The target is the Holliday junction resolvase RecU from Eubacteriales.

Target sequence: MASNNIGKTFEQEFKECVPPDYYLYRLKDDTSGFYGVSNPCDYILFRSPYLFMVELKTHKGKSIPIAKIRPNQIQGMEKATHYEGVYGGFLINFRELEETYYITVQDVIQFTQAEERKSIPVEWCRDHGVKIGQKKKRVRYSYDLESWLSRYFGGVK

Starting binder sequence: SRKERMMEVLIEYLRLYAKLENADEGEEGYEAWKEFSKFLKENKPETDEIISKQLAYSPFGPEGLKQ

Predicted structure:
């Protein structure tokens, strides 16, 4: 019987919603590789001149445990953002609330420094993140990634 | 030596990475998260190099990003 992992479902939904003018590249986890550990993020999105490192997180509750946001992901993405045009962050899908937010790696660092909390509540994401519009289709959701990504390009056309 | 230092850091990195991966999401996970975070910060630049080498299995590793 196939597993219905909500994380795998969210990942598939994300891929289907990437705008066609963005180059999407999935970073491979080499569990048989030299270290047996995963990359700092799941995906790269590129549209000149910007590169986005994107980590996907999904959670059923109203607060995502900070343990789900691994320190190596934070450090790796933060270091990459020192290059001009490189952004890094997390798409956090609060599955049962039907709310999704883009939270930058800098936002996460600020949260961990200011809050000393075991989890990031959806309320904090509402106040500090970029809300990703979503609609329920038949059995899956669609996400308005274009509205989020277009913010980096300034204006219409 | 530098190689011995890097090996020591890598061994501890892998231990703490696994500790966090195996921890419960509550108190145990939070404590493991804090321990790993502290270790990563305290052992730069070695931990930067370890993390960068994980990315080196992709075209967007440190060598690609520096260009």
């Amino acid at each position: 019987m196939a597993s219905n992992n909500i994380g795998k479902t969210f990942e598939q939904e994300f891929k289907e919603c990437v705008p066609p003018d963005y180059y999407l590249y999935r970073l491979k986890d080499d569990t048989s590789g030299f270290y047996g550990v995963s990359n700092p993020c799941d995906y790269i999105l590129f549209r000149s001149p910007y590169l986005f490192m994107v980590e996907l997180k999904t959670h059923k509750g109203k607060s995502i445990p900070i343990a789900k946001i691994r320190p190596n992901q934070i450090q790796g993405m933060e270091k990459a953002t020192h290059y001009e045009g490189v952004y890094g962050g997390f798409l956090i899908n609060f599955r049962e609330l039907e709310e999704t937010y883009y939270i930058t790696v800098q936002d996460v660092i600020q949260f961990t420094q200011a809050e000393e909390r075991k989890s990031i509540p959806v309320e904090w994401c509402r106040d500090h993140g970029v809300k990703i519009g979503q609609k329920k289709k038949r059995v899956r959701y669609s996400y308005d990634l274009e509205s989020w990504l277009s913010r980096y390009f300034g204006g219409v056309k | 030596s530098r190689k011995e230092r890097m090996m020591e850091v890598l061994i501890e990195y892998l231990r703490l990475y696994a500790k966090l991966e195996n921890a419960d999401e509550g108190e145990e996970g939070y404590e493991a998260w804090k321990e790993f975070s502290k270790f990563l910060k305290e052992n730069k630049p070695e931990t930067d190099e370890i993390i960068s080498k994980q990315l080196a299995y992709s075209p967007f590793g440190p060598e690609g990003l520096k260009q």

Every structure and outcome here is a computed prediction, and none is a laboratory measurement.

## Trial 1: D48W

D48W replaces an aspartate in binder helix 3 that hydrogen-bonds to target Q75 and rests against target K79. In its presence, predicted binding appears greatly diminished. The variant has no reliably placed pose, so its contacts cannot be read. Tryptophan probably sacrifices the hydrogen bond and crowds the target helix. The starting design remains the parent.

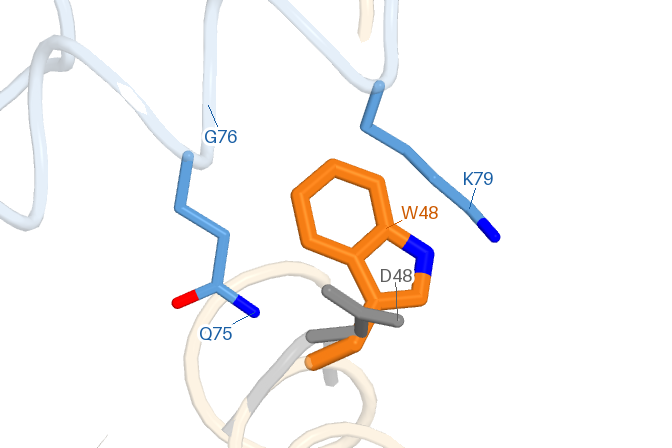
D48W beside target Q75, G76 and K79, with the old side chain gray, the new one orange and target residues blue. These views use one predicted model apiece and draw its polar contacts as dashes; some don't hold up in repeat predictions, and the text doesn't count them.

## Trial 2: Y30M

Y30M removes a helix 2 tyrosine that lies against target I66, R117 and K118. Introduce it and what you get is a decline in predicted binding. Methionine still reaches R117 and K118 but misses I66, suggesting that the broad ring fills this site better. Elsewhere, binder K34 gains a salt bridge to target E116, while binder E21 loses its bridge to target R70. The parent keeps Y30.

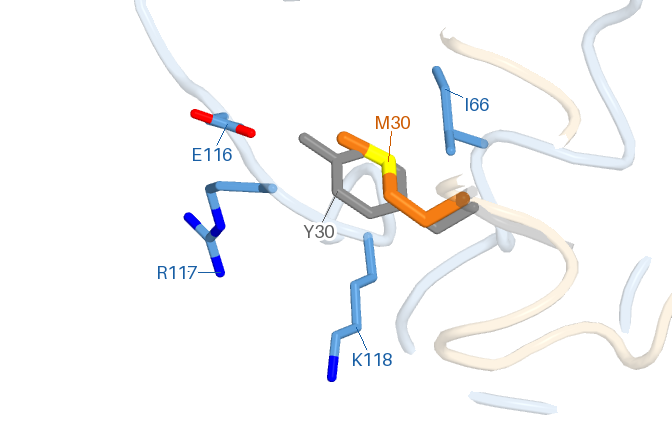
Y30M with target I66, E116, R117 and K118.

## Trial 3: E21D

The binder is altered by E21D, which shortens a helix 1 side chain salt-bridged to target R70. Its modelled grip stays about as it was. Aspartate keeps the bridge and also leans on the arginine, so either acid seems able to reach. The parent is unchanged.

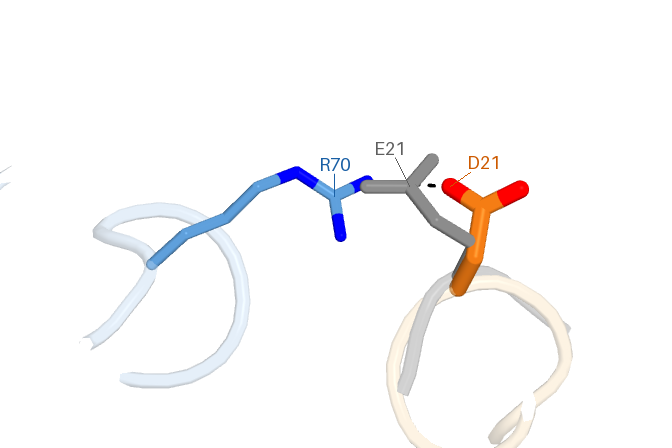
E21D next to target R70.

## Trial 4: Y17D

Binder Y17, in helix 1, contacts target V37, R70 and N72 and makes hydrogen bonds to target S38, including its backbone. If Y17D is made, the binder is predicted to bind far better. Aspartate trades those interactions for a salt bridge and a backbone hydrogen bond with R70. Binder Y13 and I50 now meet target V37, and binder Q54 hydrogen-bonds to the backbone of target F34. A small acid likely complements the arginine while letting the neighboring target loop settle against the binder. This variant becomes the parent.

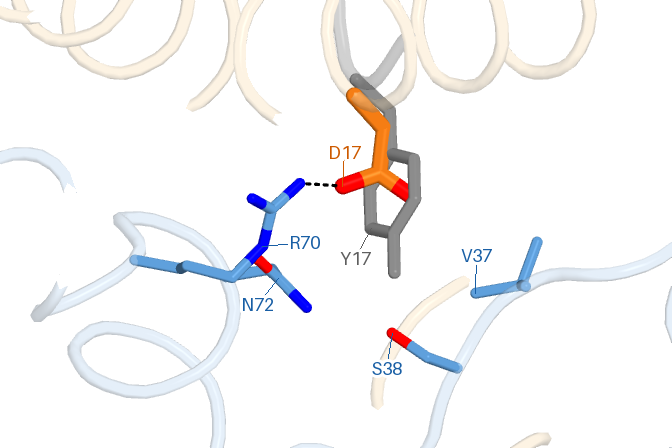
Y17D among target V37, S38, R70 and N72.

## Trial 5: P62M

P62M changes a binder loop proline that only grazes target Y83. With it present, predicted binding appears essentially unaffected. Methionine finds no lasting partner, which suggests a peripheral position. Binder Q54 adds contacts with target V37 and S38 to no evident benefit, and the parent keeps P62.

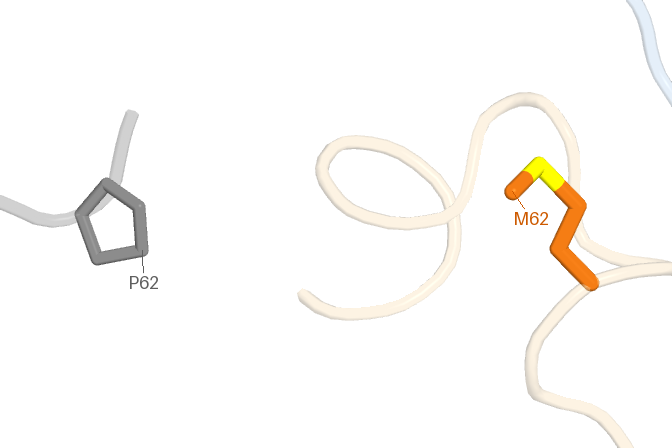
P62M, with the old binder laid onto the new pose and no target residue near enough to draw.

## Trial 6: I51F

Binder I51, in helix 3, nestles against target P40, N72 and Q75. Introducing I51F brings a steep decline in predicted binding. The binder adopts a different pose, with phenylalanine against target I44. The ring is probably too bulky for the space that isoleucine occupies, and the mutation is dropped.

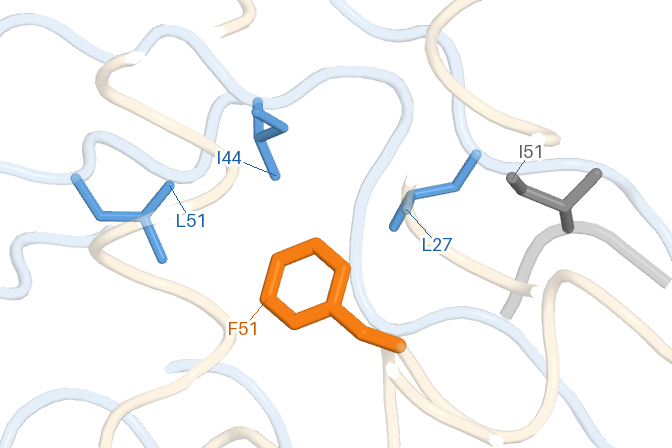
I51F with target L27, I44 and L51, the old binder laid onto the new pose.

## Trial 7: L40G/L55M

L40G/L55M alters two binder leucines: L40 in helix 2, against target P71 and N72, and L55 in helix 3, against target P40 and M53. The modelled grip is thereby loosened. Glycine only brushes target Q75, and methionine keeps P40 but loses M53. Binder Y13 and F36 also part from target N72. Glycine may leave a gap and destabilize its helix, though the two effects cannot be separated. Neither mutation is kept.

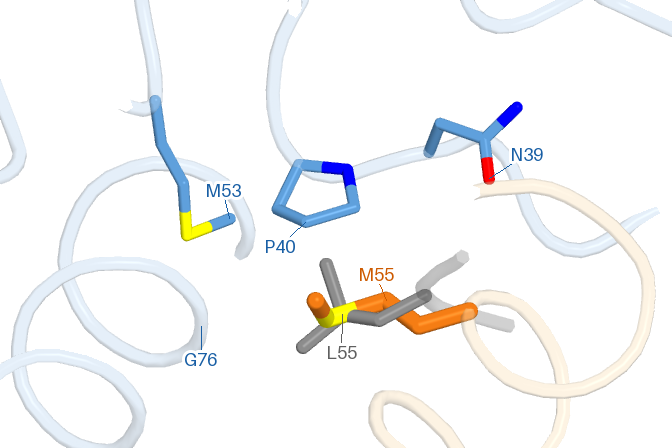
L55M with target N39, P40, M53 and G76.

## Trial 8: E21D

Binder E21 still pairs with target R70, now sharing it with binder D17. If E21D is made in this setting, the binder is expected to bind about equally well. The salt bridge survives, suggesting that charge matters more here than length. The parent retains E21.

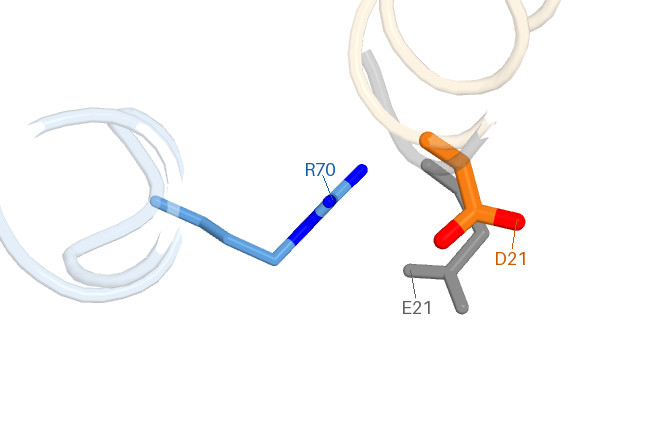
E21D and target R70.

## Trial 9: G29F/S37V

G29F/S37V changes two helix 2 residues: G29, which scarcely reaches target A67, and S37, which sits against target P71. In the presence of both, predicted binding appears diminished. Valine keeps the P71 contact, and phenylalanine covers target P65, A67 and K68. However, binder L20 loses A67, and binder E25 loses both P65 and its salt bridge to K68. The ring may displace useful neighbors, although valine could share the blame. The pair is discarded.

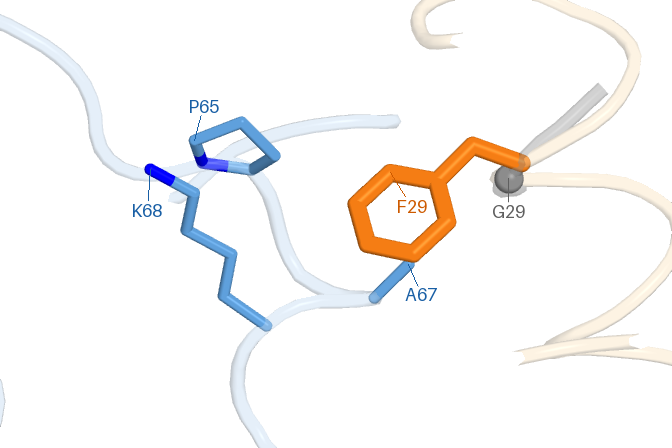
G29F beside target P65, A67 and K68.

## Trial 10: I51N

I51N puts a polar amide where the binder's isoleucine meets target P40, N72 and Q75. Introduce it and the result is a large drop in predicted binding. No dependable pose emerges. Asparagine is not far from isoleucine in size, so the site probably needs hydrophobic character as well as fit. The parent keeps I51.

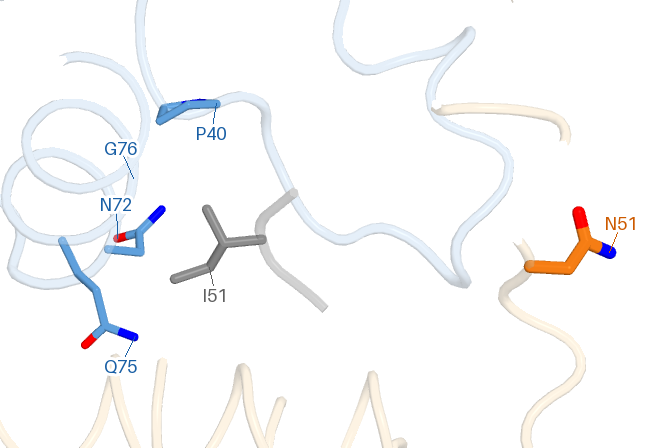
I51N laid onto the parent's pose, with target P40, N72, Q75 and G76.

## Trial 11: F36S/P59A

The binder is altered by F36S/P59A. F36 in helix 2 contacts target P71 and N72, while P59 in helix 3 has no consistent partner. The computed grip holds roughly steady. Serine just skims P71, as alanine does target Y25. Binder L55 gains target L27, and binder S58 hydrogen-bonds to target N39 and the backbone of target K28. These gains may offset the missing ring. Neither mutation is carried forward.

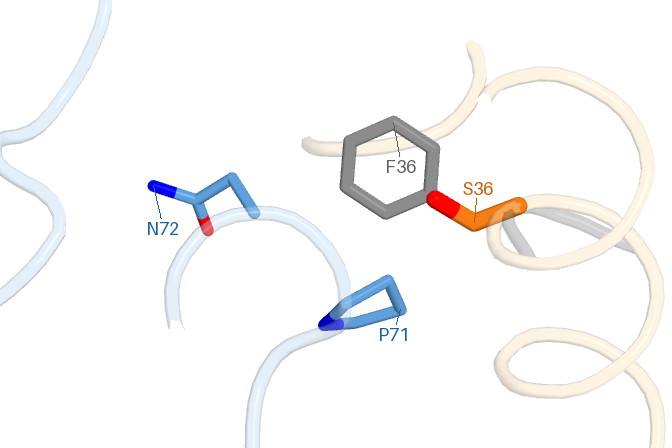
F36S near target P71 and N72.

## Trial 12: I50Y

Binder I50, in helix 3, touches target V37. If I50Y is made, the binder is predicted to bind about as well as the parent. Tyrosine spans target F34 and V37, and binder I51 gains target G76, but binder Y13 and K44 lose target N72 and Q75 respectively. The exchange seems to cancel out, and I50 stays.

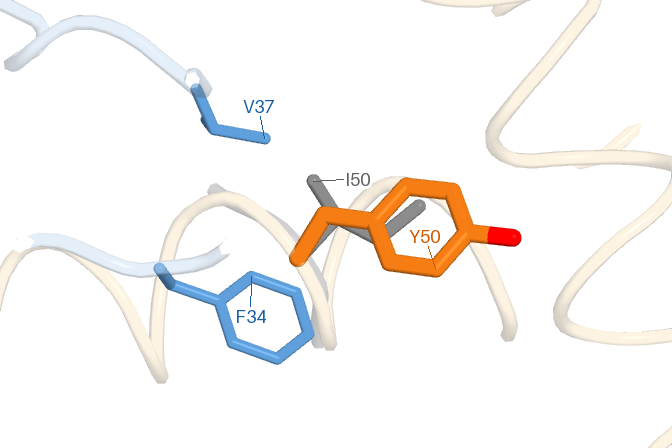
I50Y with target F34 and V37.

## Trial 13: Y30E/Q54M

Y30E/Q54M replaces the binder tyrosine against target I66, R117 and K118, along with a helix 3 glutamine that contacts target F34 and V37 and hydrogen-bonds to the F34 backbone. With both present, predicted binding appears sharply diminished. The variant cannot be placed with confidence. Losing the ring is a plausible cause, given Y30M, but methionine also lacks glutamine's hydrogen-bonding amide. The parent is retained.

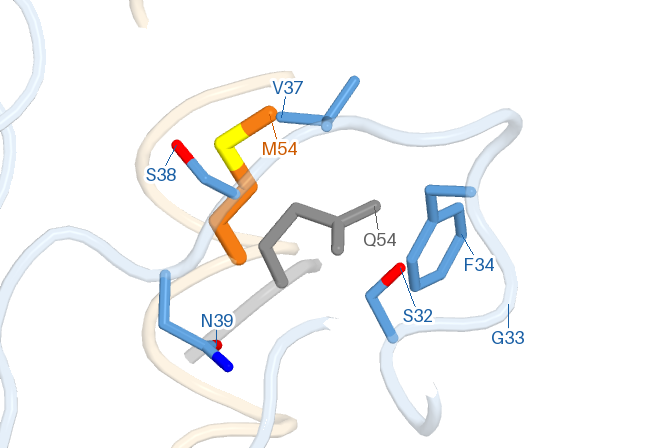
Q54M laid onto the parent's pose, with target S32, G33, F34, V37, S38 and N39.

## Trial 14: E27R

E27R reverses the charge of a helix 2 residue salt-bridged to target K118. Introducing it gives no real shift in predicted binding. Arginine makes only glancing contact with K118, and binder Q54 loses its hydrogen bond to target F34. The bridge probably contributes little, as is common for surface ion pairs. The mutation is not adopted.

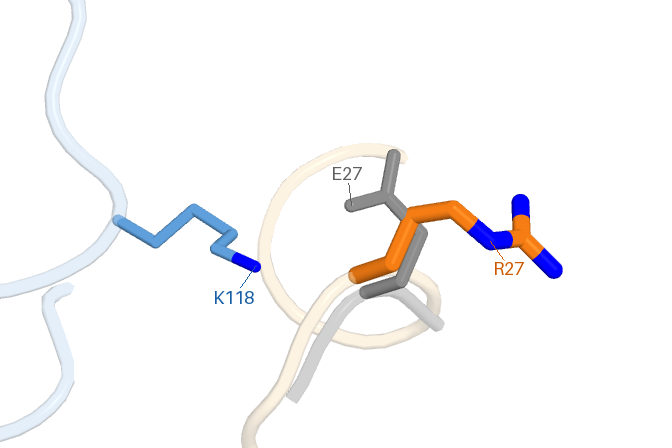
E27R next to target K118.

## Trial 15: L10M

L10M alters a helix 1 leucine that rests on target Y35. The binder's modelled grip is left much as it was. Methionine lies against target F34 and V37 instead, apparently swapping one hydrophobic contact on this loop for others of similar worth. The parent keeps L10.

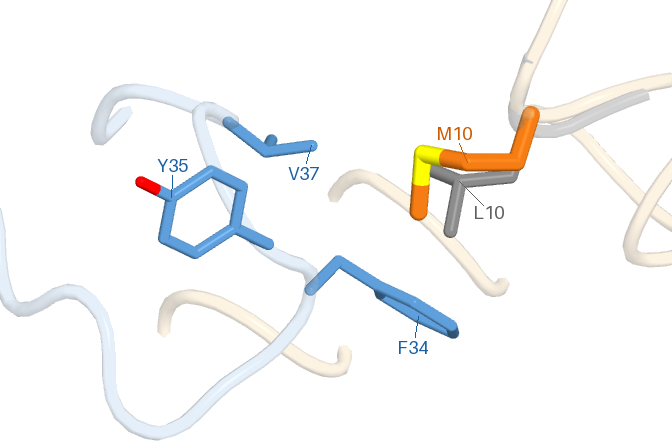
L10M with target F34, Y35 and V37.

## Trial 16: E27D/P59L

Binder E27 pairs with target K118, while binder P59 makes no sustained contact. If E27D/P59L is made, the binder is expected to bind better. Aspartate preserves the salt bridge, and leucine settles against target Y25 and L27. Binder L55 moves from target P40 to L27, and binder S58 hydrogen-bonds to target Y25 and N39, although binder Y13 loses target N72. Added hydrophobic coverage is a plausible explanation, but neither mutation is tested alone. Both pass into the new parent.

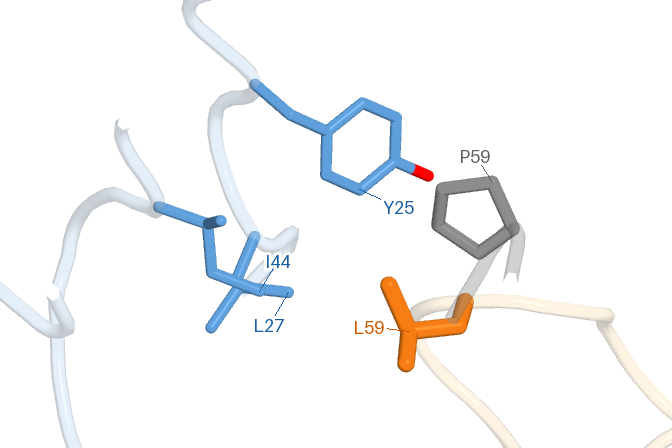
P59L with target Y25, L27 and I44, the old binder laid onto the new pose.

## Trial 17: I51S

I51S places a small polar residue where binder I51 fits against target P40, N72 and Q75. In its presence, predicted binding appears severely diminished, and no trustworthy pose is found. Together with I51F and I51N, this suggests that the site needs a nonpolar side chain of moderate size. I51 stays.

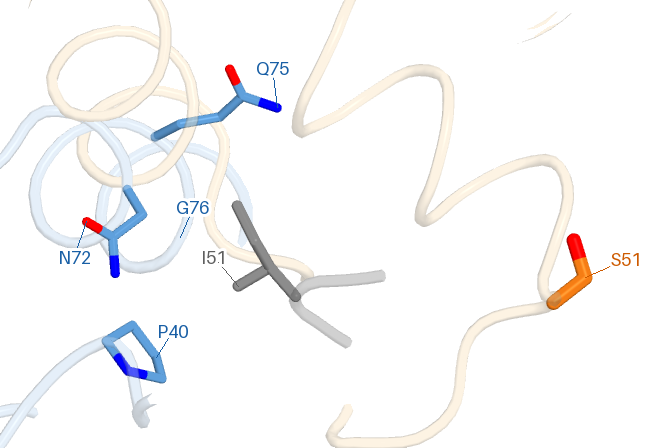
I51S laid onto the parent's pose, with target P40, N72, Q75 and G76.

## Trial 18: L59M

Binder L59 lies against target Y25 and L27. Introduce L59M and what you get is little change in predicted binding. Methionine touches both only lightly, while binder Y57 gains a hydrogen bond to the backbone of target S32, which may compensate. The parent keeps L59.

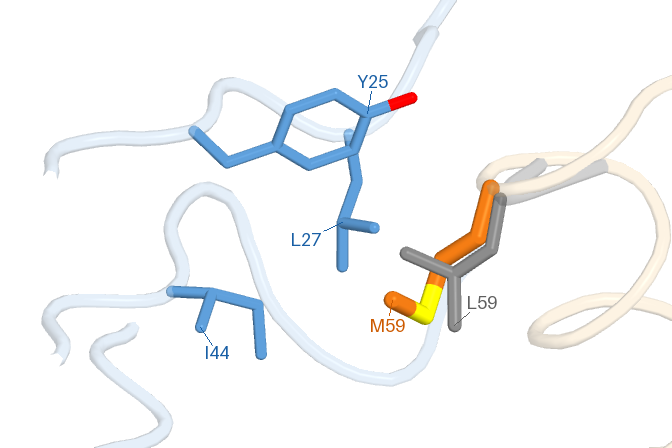
L59M near target Y25, L27 and I44.

## Trial 19: E21D

The current parent is altered by E21D, shortening the glutamate paired with target R70. Its computed grip remains about the same. Aspartate again holds the salt bridge, so the two acids look interchangeable here. The mutation is not carried forward.

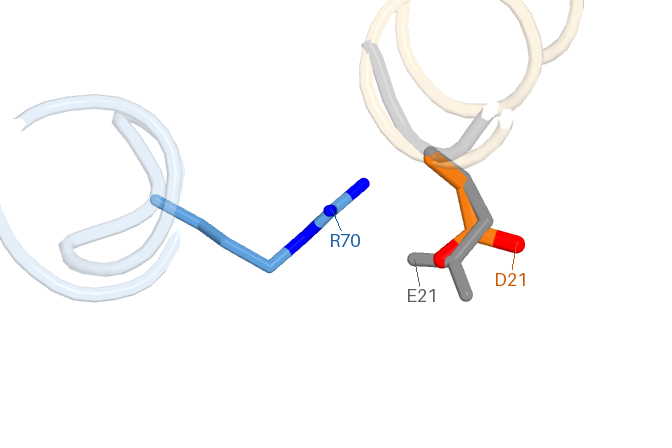
E21D alongside target R70.

## What the predictions favor

The best design overall carries Y17D/E27D/P59L. It is predicted to bind far better than the starting design, with a confidently modelled interface.

Final binder sequence: SRKERMMEVLIEYLRLDAKLENADEGDEGYEAWKEFSKFLKENKPETDEIISKQLAYSLFGPEGLKQ

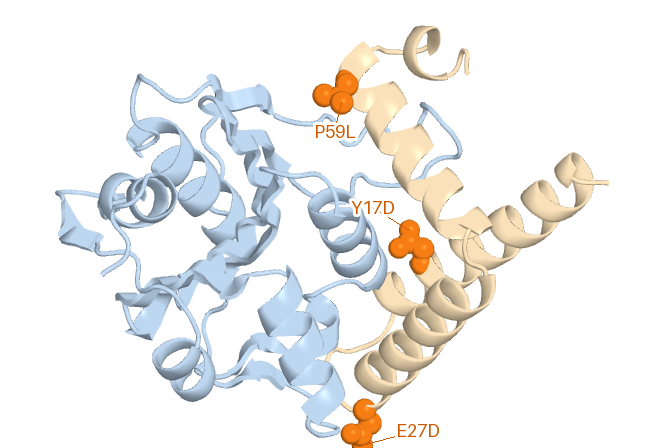
The whole final complex, with the target pale blue, the binder pale orange and side chains that differ from the start as orange spheres.

The predictions favor acidic residues around target R70. Aspartate at binder position 17 gives the largest gain, and either acid serves at 21. They also favor a medium-sized aliphatic residue at binder position 51, against target P40, N72 and Q75, where isoleucine far outperforms the aromatic and polar alternatives tried. Binder position 48 prefers aspartate to tryptophan beside target Q75, and position 30 prefers tyrosine against target I66, R117 and K118.

Leucine or methionine at binder position 59 appears to suit target Y25 and L27, though the gain comes from a paired mutation. Binder W33 hydrogen-bonds to the backbone of target I66 and I69, but its importance is untested. Binder positions 10, 27, 50 and 62 tolerate the substitutions tried.

Above all, the predictions disfavor aromatic bulk or polarity at binder position 51, tryptophan at 48 and loss of the ring at 30. Glycine at 40 and a large ring at 29 also call for caution, although each is tested only alongside another mutation.